# Mutations in a nanobody directed at a Desulfobacterales cytoplasmic protein

The target was a cytoplasmic protein from Desulfobacterales, or possibly one domain of it: MTEPNPASGAEIDFKIDENNLYRDESFTDMKTGAIRRLTPVKADGGDDKSRTELFIGSTQLITPDGPLPLQAMLTANNLGEALKAFPAAMKNAMNDTIEKFKEMREQQRQKGQDDSRIIVPGRG

The starting binder was a nanobody: QVQLVESGGGLVQAGGSLRLSCAASGSTSDLYFRGWYRQAPGKQRELVAAIDNYGNTKYADSVKGRFTLSRDNAKNTVYLQMNSLKPEDTAVYYCNVIDRGGYWGQGTQVTVSS

The two are predicted to dock like this:
């Protein structure tokens, strides 16, 4: 009888990593978007000022295919700075995403003219 | 799931340079934030540097001006160029995502001798 192959190497480890602990706070105006503040903390929950705090801005664009999330890091050391940086960061992320869509559609148009992959419905 | 693999560590004398690589595979199209972390024996794991999909970066104060993140989208790889290395940079370096869960791999050892 072959031994069962335990999936121990693939088993999910639910242990929280005390050495990478953050207080994760979200600040939102319930309309424009949100800013997440990731504050490093020690295992006892106290602030760990020796590690780097991060600010992440997020919003959604409404497209014909549904909501499209935009996220970018904010150059900020506090919430006030993050609020000031938010509009430009979201505009830059939006513009970059639009440029990537334009490039993707152009590559797809070139490939579609040479190598069509349209599947005719009705085969199954 | 995303698999992240670190490479490029080694032994180097103080003042030297190393370049670490973090290659991603699997479902990678929405990886927004990647970071390099390090952990020396008996110390907490710390974020060394972070990069987003738009090239925005943030560095720990201890490495500013010496370390540079970059990315190669075609290879789905993030690089950490480490210059002017100090013995204090000795640690295991890990690549992971920043704002969601992942597994910590074995990392890549960086040892800086005086």
């Amino acid at each position: 009888m072959t031994e069962p192959n335990p999936a121990s190497g693939a088993e999910i480890d639910f242990k929280i990593d005390e050495n990478n602990l953050y207080r994760d706070e979200s600040f939102t105006d319930m309309k424009t978007g949100a800013i997440r503040r990731l504050t490093p903390v020690k295992a006892d929950g106290g602030d760990d000022k020796s590690r780097t705090e991060l600010f992440i801005g997020s919003t959604q664009l409404i497209t014909p295919d549904g909501p499209l999330p935009l996220q970018a890091m904010l150059t900020a050391n506090n919430l006030g700075e993050a609020l000031k940086a938010f509009p430009a960061a979201m505009k830059n992320a939006m513009n970059d995403t639009i440029e990537k869509f334009k490039e993707m559609r152009e590559q797809q148009r070139q490939k579609g003219q040479d190598d069509s992959r349209i599947i005719v419905p009705g085969r199954g | 799931q995303v698999q992240l693999v670190e490479s490029g560590g080694g032994l180097v004398q103080a003042g030297g340079s190393l370049r670490l690589s973090c290659a991603a595979s699997g479902s990678t199209s929405d990886l927004y934030f990647r970071g390099w972390y390090r952990q020396a024996p008996g110390k907490q794991r710390e974020l060394v540097a972070a990069i987003d999909n738009y090239g925005n970066t943030k560095y720990a104060d201890s490495v500013k001006g010496r370390f540079t993140l970059s990315r190669d989208n075609a290879k789905n790889t993030v690089y950490l160029q480490m210059n002017s290395l100090k013995p204090e940079d000795t640690a295991v370096y890990y690549c992971n995502v920043i704002d969601r869960g992942g597994y910590w791999g074995q990392g890549t050892q960086v040892t800086v001798s005086s």

The site comprised target strands bearing hydrophobic Leu54, Ile56, Ala72 and Met73 and charged Arg36, together with polar loops and a helix carrying Ala93 and Asp96. Numbering is sequential along each chain and follows no antibody scheme. All structures and binding effects described here were computed, not measured.

## Step 1: methionine in place of Arg34

Binder Arg34, in CDR1, had no persistent target contact. With methionine there, the binder was predicted to hold the target more firmly, and the mutation entered the parent sequence, the best design so far. Methionine made no lasting contact either, so the effect may have been indirect.

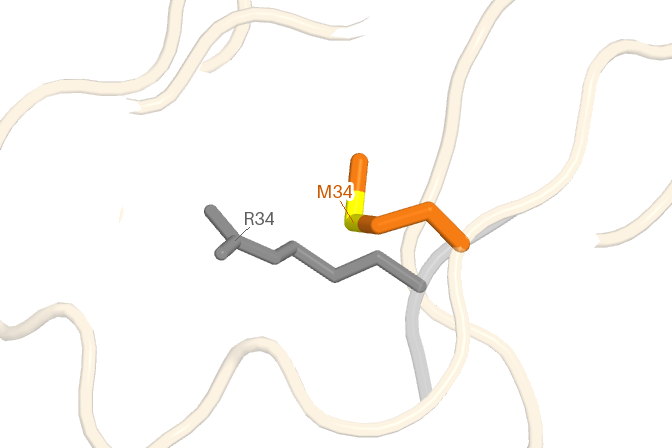
Methionine (orange) in place of Arg34 (gray), with target residues, blue in other close-ups, too distant to draw. Each close-up shows one of several predicted models, with close polar atoms joined by dashes; the discussion ignores those that don't recur across predictions.

## Step 2: tyrosine in place of Asp52

Binder Asp52, in CDR2, lay against target Met73 and hydrogen-bonded to its backbone. On this prediction, tyrosine would make binding much weaker, and it was discarded. The binder could not be placed reliably, perhaps because the ring was too large and disrupted that bond.

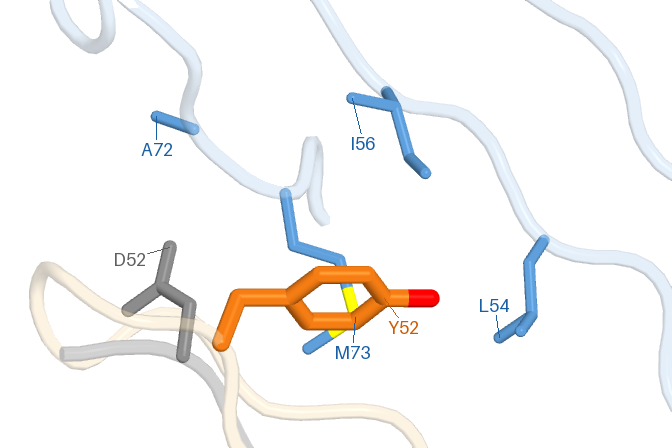
Tyrosine in place of Asp52, overlaid on the parent's pose beside target Leu54, Ile56, Ala72 and Met73.

## Step 3: glycine in place of Asp99

Binder Asp99, in CDR3, formed a salt bridge with target Arg36 while lying near the like-charged target Asp24. Introducing glycine brought a steep decline in predicted binding, so aspartate stayed. Glycine had no stable contact, suggesting that the bridge had outweighed any repulsion.

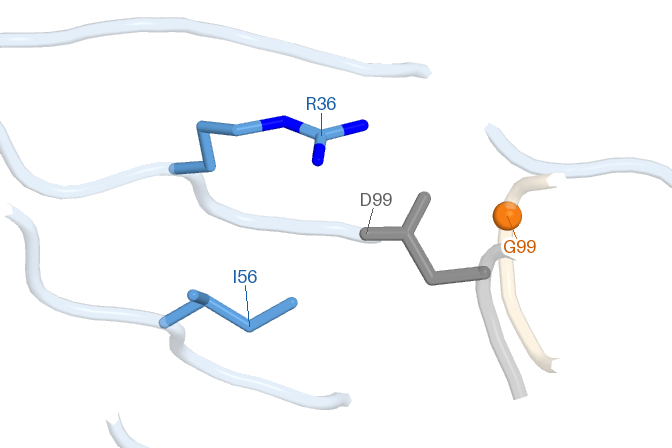
Glycine in place of Asp99, with target Arg36 and Ile56.

## Step 4: threonine, arginine and glycine in place of Phe33, Thr57 and Asp99

Binder Phe33 (CDR1) rested on target Ile56, Gln71 and Ala72, binder Thr57 (CDR2) hydrogen-bonded through its backbone to target Thr75, and binder Asp99 paired with target Arg36. With these mutations, the modelled binder held the target far less firmly, and none was kept.

Threonine met target Met73, arginine grazed it, and glycine's backbone bonded to target Arg36. New framework hydrogen bonds to target Asn19 and Arg51 did not compensate. Glycine had already been damaging alone, leaving the cost of the other two mutations unknown.

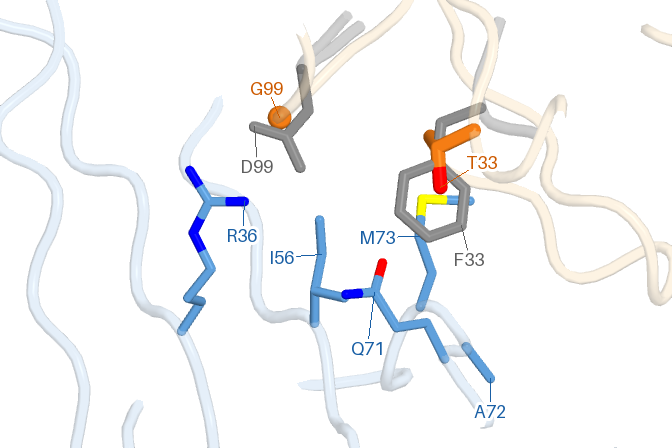
Threonine and glycine in place of Phe33 and Asp99, with target Arg36, Ile56, Gln71, Ala72 and Met73.

## Step 5: valine, phenylalanine and methionine in place of Ile51, Tyr54 and Tyr59

In the binder's CDR2, Tyr54 lay against target Ala72, Ala93 and Asp96, while Ile51 and Tyr59 brushed target Met73 and Thr52, respectively. The prediction was for much weaker binding, and the parent sequence stood.

All three replacements kept those contacts. Elsewhere, the binder gained contacts with target Thr52 and Asn77 but lost hydrogen bonds to target Glu53 and Asp17 and some packing on target Leu54. That rearrangement may explain the decline, though no single mutation could be blamed.

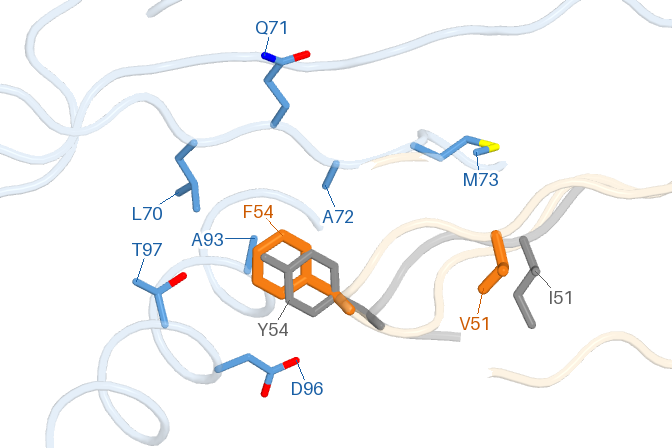
Phenylalanine and valine in place of Tyr54 and Ile51, with target Ala72, Met73, Ala93 and Asp96.

## Step 6: glycine in place of Tyr59

Binder Tyr59 only skimmed target Thr52. Introducing glycine gave essentially no shift in predicted binding, and it was not adopted. The marginal contact persisted, and binder Gln44 gained a hydrogen bond to target Asn19. The ring apparently contributed little.

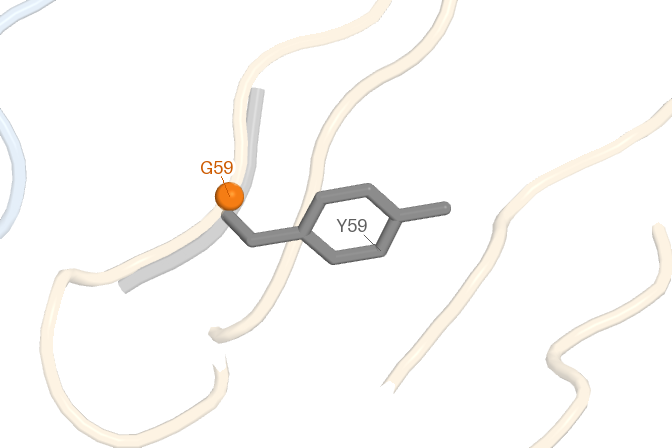
Glycine in place of Tyr59, with no target residue near enough to draw.

## Step 7: arginine in place of Tyr32

Binder Tyr32, in CDR1, lacked a consistent target partner. With arginine, the binder was predicted to hold the target more firmly, and this became the parent sequence. The long, polar side chain just reached target Gln71, too faint a contact to explain the gain securely.

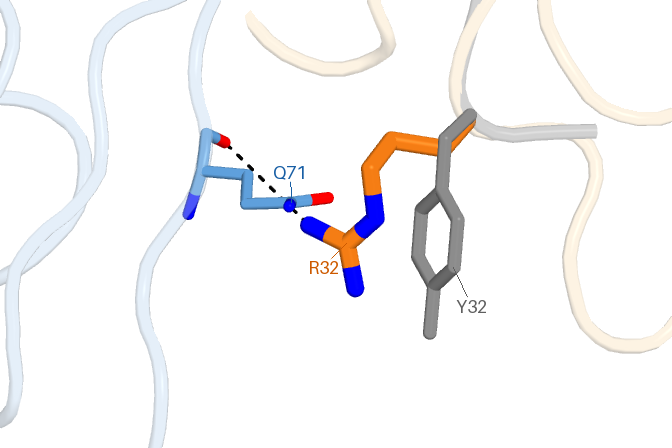
Arginine in place of Tyr32, with target Gln71.

## Step 8: isoleucine in place of Tyr54

Binder Tyr54 spanned the target's strand at Ala72 and its helix at Ala93 and Asp96. On this prediction, isoleucine would make binding weaker, so tyrosine remained. Isoleucine touched target Asn92, Ala93 and Asp96, and losing the strand contact may have been the cost.

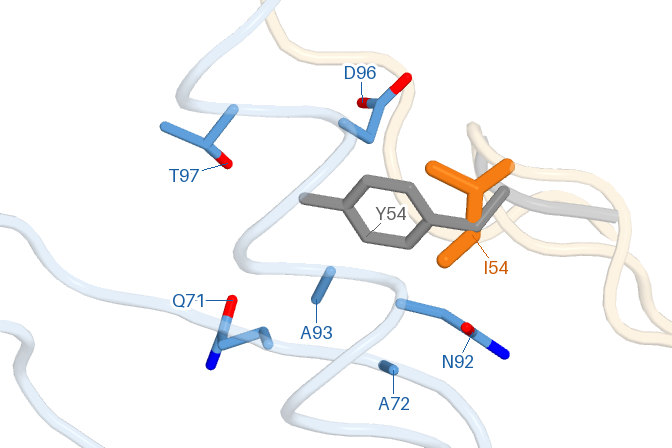
Isoleucine in place of Tyr54, with target Ala72, Asn92, Ala93 and Asp96.

## Step 9: asparagine in place of Tyr54

Binder Tyr54 again began against target Ala72, Ala93 and Asp96. Introducing asparagine produced a large decline in computed binding, and it was rejected. It scarcely reached target Ala93 and Asp96, probably being too small and polar to cover this alanine-lined patch.

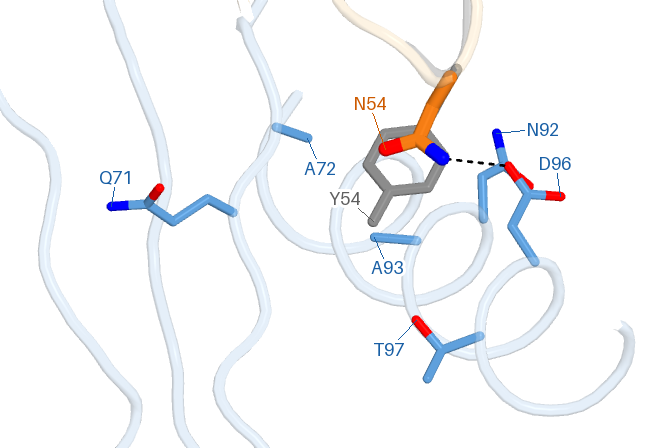
Asparagine in place of Tyr54, with target Ala72, Ala93 and Asp96.

## Step 10: serine in place of Asp99

Binder Asp99 still formed its salt bridge with target Arg36. With serine, the modelled binder held the target less firmly, and aspartate was retained. Like glycine in step 3, neutral serine found no regular partner, again suggesting that the charge mattered.

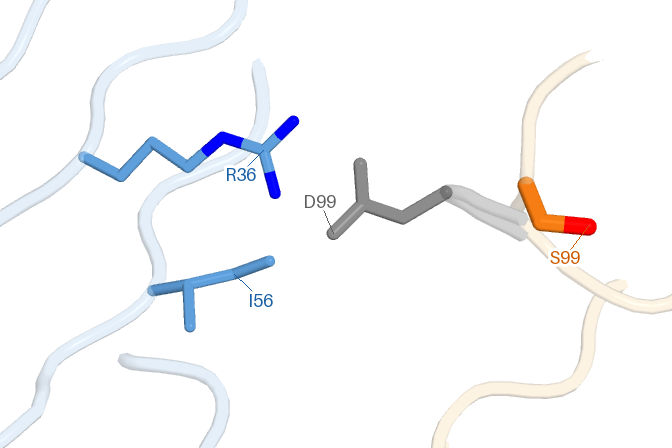
Serine in place of Asp99, with target Arg36 and Ile56.

## Step 11: histidine, valine and leucine in place of Arg32, Ile51 and Tyr59

These binder residues lightly touched target Gln71, Met73 and Thr52, respectively. The mutations were predicted to weaken binding and were dropped. Histidine lost its contact, whereas valine and leucine kept theirs. Binder Lys58 traded a hydrogen bond to the backbone of target Glu53 for one to target Asn77. Removing the previously favorable arginine plausibly contributed, but its effect was not isolated.

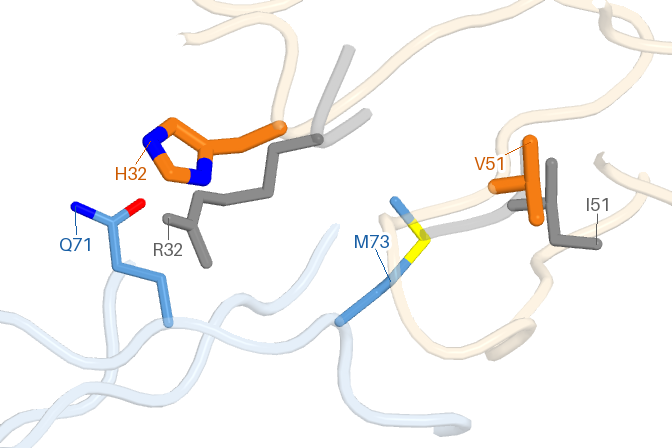
Histidine and valine in place of Arg32 and Ile51, with target Gln71 and Met73.

## Step 12: methionine, histidine and leucine in place of Ala50, Lys58 and Tyr59

In the binder's CDR2, Ala50 sat against target Met73, and Tyr59 brushed target Thr52. Binder Lys58 lay along target Thr52, Leu54 and Met73, hydrogen-bonding to the target backbone at Glu53 and Ala76. Introducing the three mutations caused a sharp decline in predicted binding, leaving the parent sequence unchanged. No dependable binding arrangement emerged, possibly because methionine crowded the interface or histidine lacked lysine's reach.

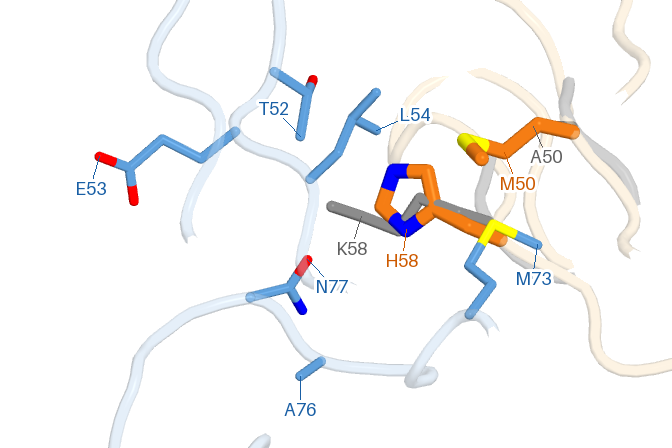
Histidine and methionine in place of Lys58 and Ala50, with target Thr52, Glu53, Leu54, Met73 and Ala76.

## Step 13: tryptophan in place of Asp52

Binder Asp52 engaged target Met73 through packing and a hydrogen bond to its backbone. With tryptophan, the binder was expected to hold the target far less firmly, so aspartate stayed. As with tyrosine, its placement was uncertain, consistent with little room for a large ring.

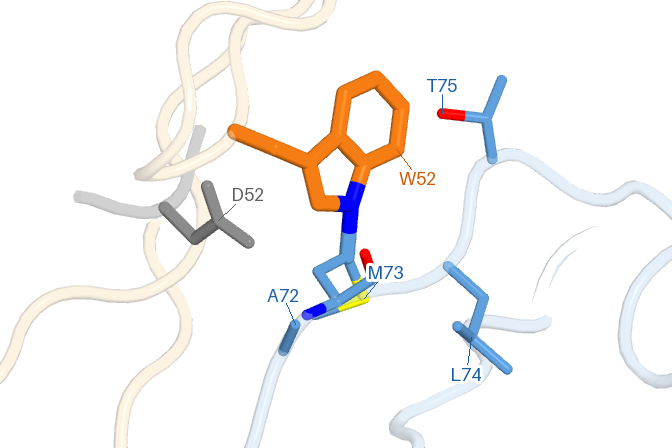
Tryptophan in place of Asp52, with target Ala72, Met73, Leu74 and Thr75.

## Step 14: valine in place of Ile51, and leucine in place of Tyr54 and Tyr103

Binder Ile51 grazed target Met73, binder Tyr54 covered target Ala72, Ala93 and Asp96, and binder Tyr103 (CDR3) had no sustained contact. On this prediction, the mutations would make binding weaker, and they were set aside.

Contacts at binder positions 51 and 103 were unchanged, but the leucine at 54 missed target Ala72. That loss may have contributed, despite new contacts elsewhere with target Asn77 and Ile56.

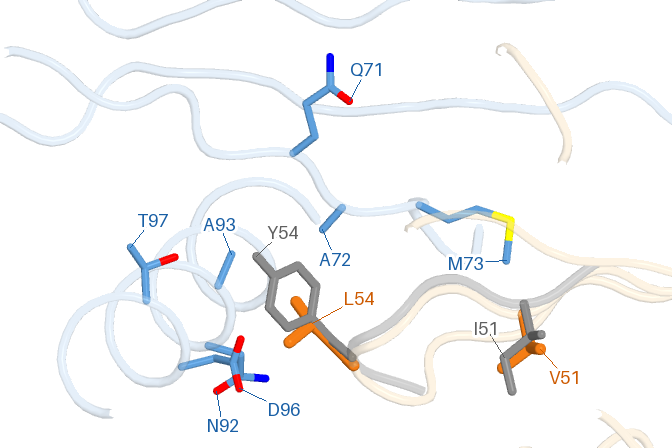
Leucine and valine in place of Tyr54 and Ile51, with target Ala72, Met73, Ala93 and Asp96.

## Step 15: phenylalanine in place of Lys58

Binder Lys58 ran across target Thr52, Leu54 and Met73 and bonded to the target backbone at Glu53 and Ala76. Introducing phenylalanine gave a large decline in modelled binding, and lysine was kept. The ring preserved the packing but could not donate hydrogen bonds, the likely reason. Binder Leu47 and Asn56 also lost their contacts with target Leu54 and Met73, respectively, although binder Asn53 gained a backbone hydrogen bond to target Lys100.

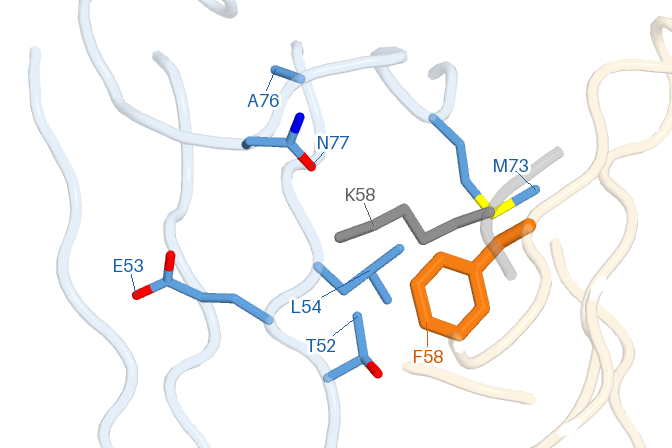
Phenylalanine in place of Lys58, with target Thr52, Glu53, Leu54, Met73 and Ala76.

## Step 16: histidine, isoleucine and proline in place of Ile51, Tyr54 and Gly101

Binder Ile51 skimmed target Met73, binder Tyr54 rested on target Ala72, Ala93 and Asp96, and binder Gly101 (CDR3) had no persistent contact. With these mutations, the binder was predicted to hold the target more firmly, and all three were carried forward.

Histidine still only brushed target Met73, isoleucine met target Ala93 and Asp96, and proline made no lasting contact. Framework Gln44 and Arg45 gained hydrogen bonds to target Arg51 and Asn19, respectively, while binder Thr57 lost its bond to target Thr75. Since isoleucine alone had been unfavorable, histidine, proline or both probably compensated, perhaps by adjusting loop shape.

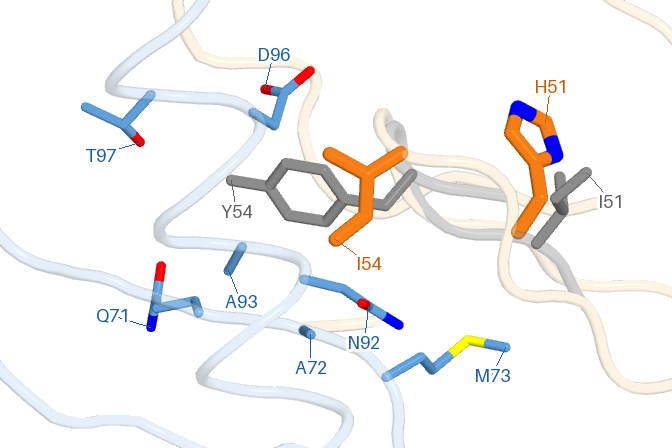
Isoleucine and histidine in place of Tyr54 and Ile51, with target Ala72, Met73, Ala93 and Asp96.

## The resulting design and the target's preferences

The best design combined steps 1, 7 and 16, with a confidently modelled interface and far better predicted binding than the start: QVQLVESGGGLVQAGGSLRLSCAASGSTSDLRFMGWYRQAPGKQRELVAAHDNIGNTKYADSVKGRFTLSRDNAKNTVYLQMNSLKPEDTAVYYCNVIDRPGYWGQGTQVTVSS

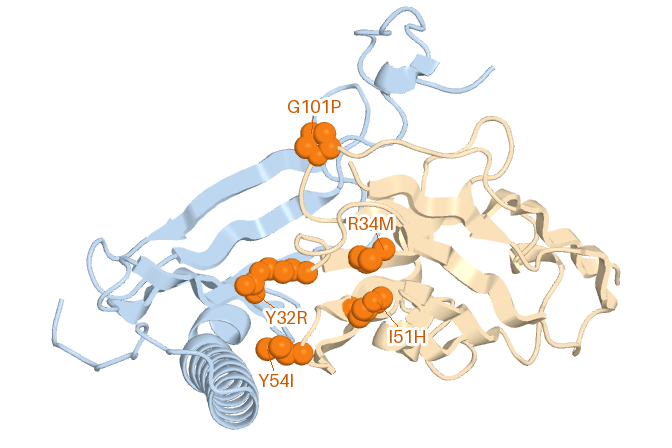
The final complex, with the target pale blue, the binder pale orange and side chains differing from the start as orange spheres.

The predictions favored hydrophobic cover of the target strands by binder Phe33, Leu47, Ala50 and Ile98, although none was mutated alone. Around this core, they favored hydrogen bonds to the target backbone from compact, polar Asp52 and Asn56 and the long donor Lys58, with framework residues 44 to 46 meeting the target loops.

Binder position 99 preferred aspartate near target Arg36, although the final model showed a backbone hydrogen bond there instead of the salt bridge. Position 54 preferred a substantial packing surface: tyrosine, or isoleucine when accompanied by His51 and Pro101.

The predictions argued against large rings at binder position 52, phenylalanine at 58, asparagine at 54, and glycine or serine at 99. Every predicted gain involved positions with little or no direct contact, which favored preserving the central contacts while varying the residues around them.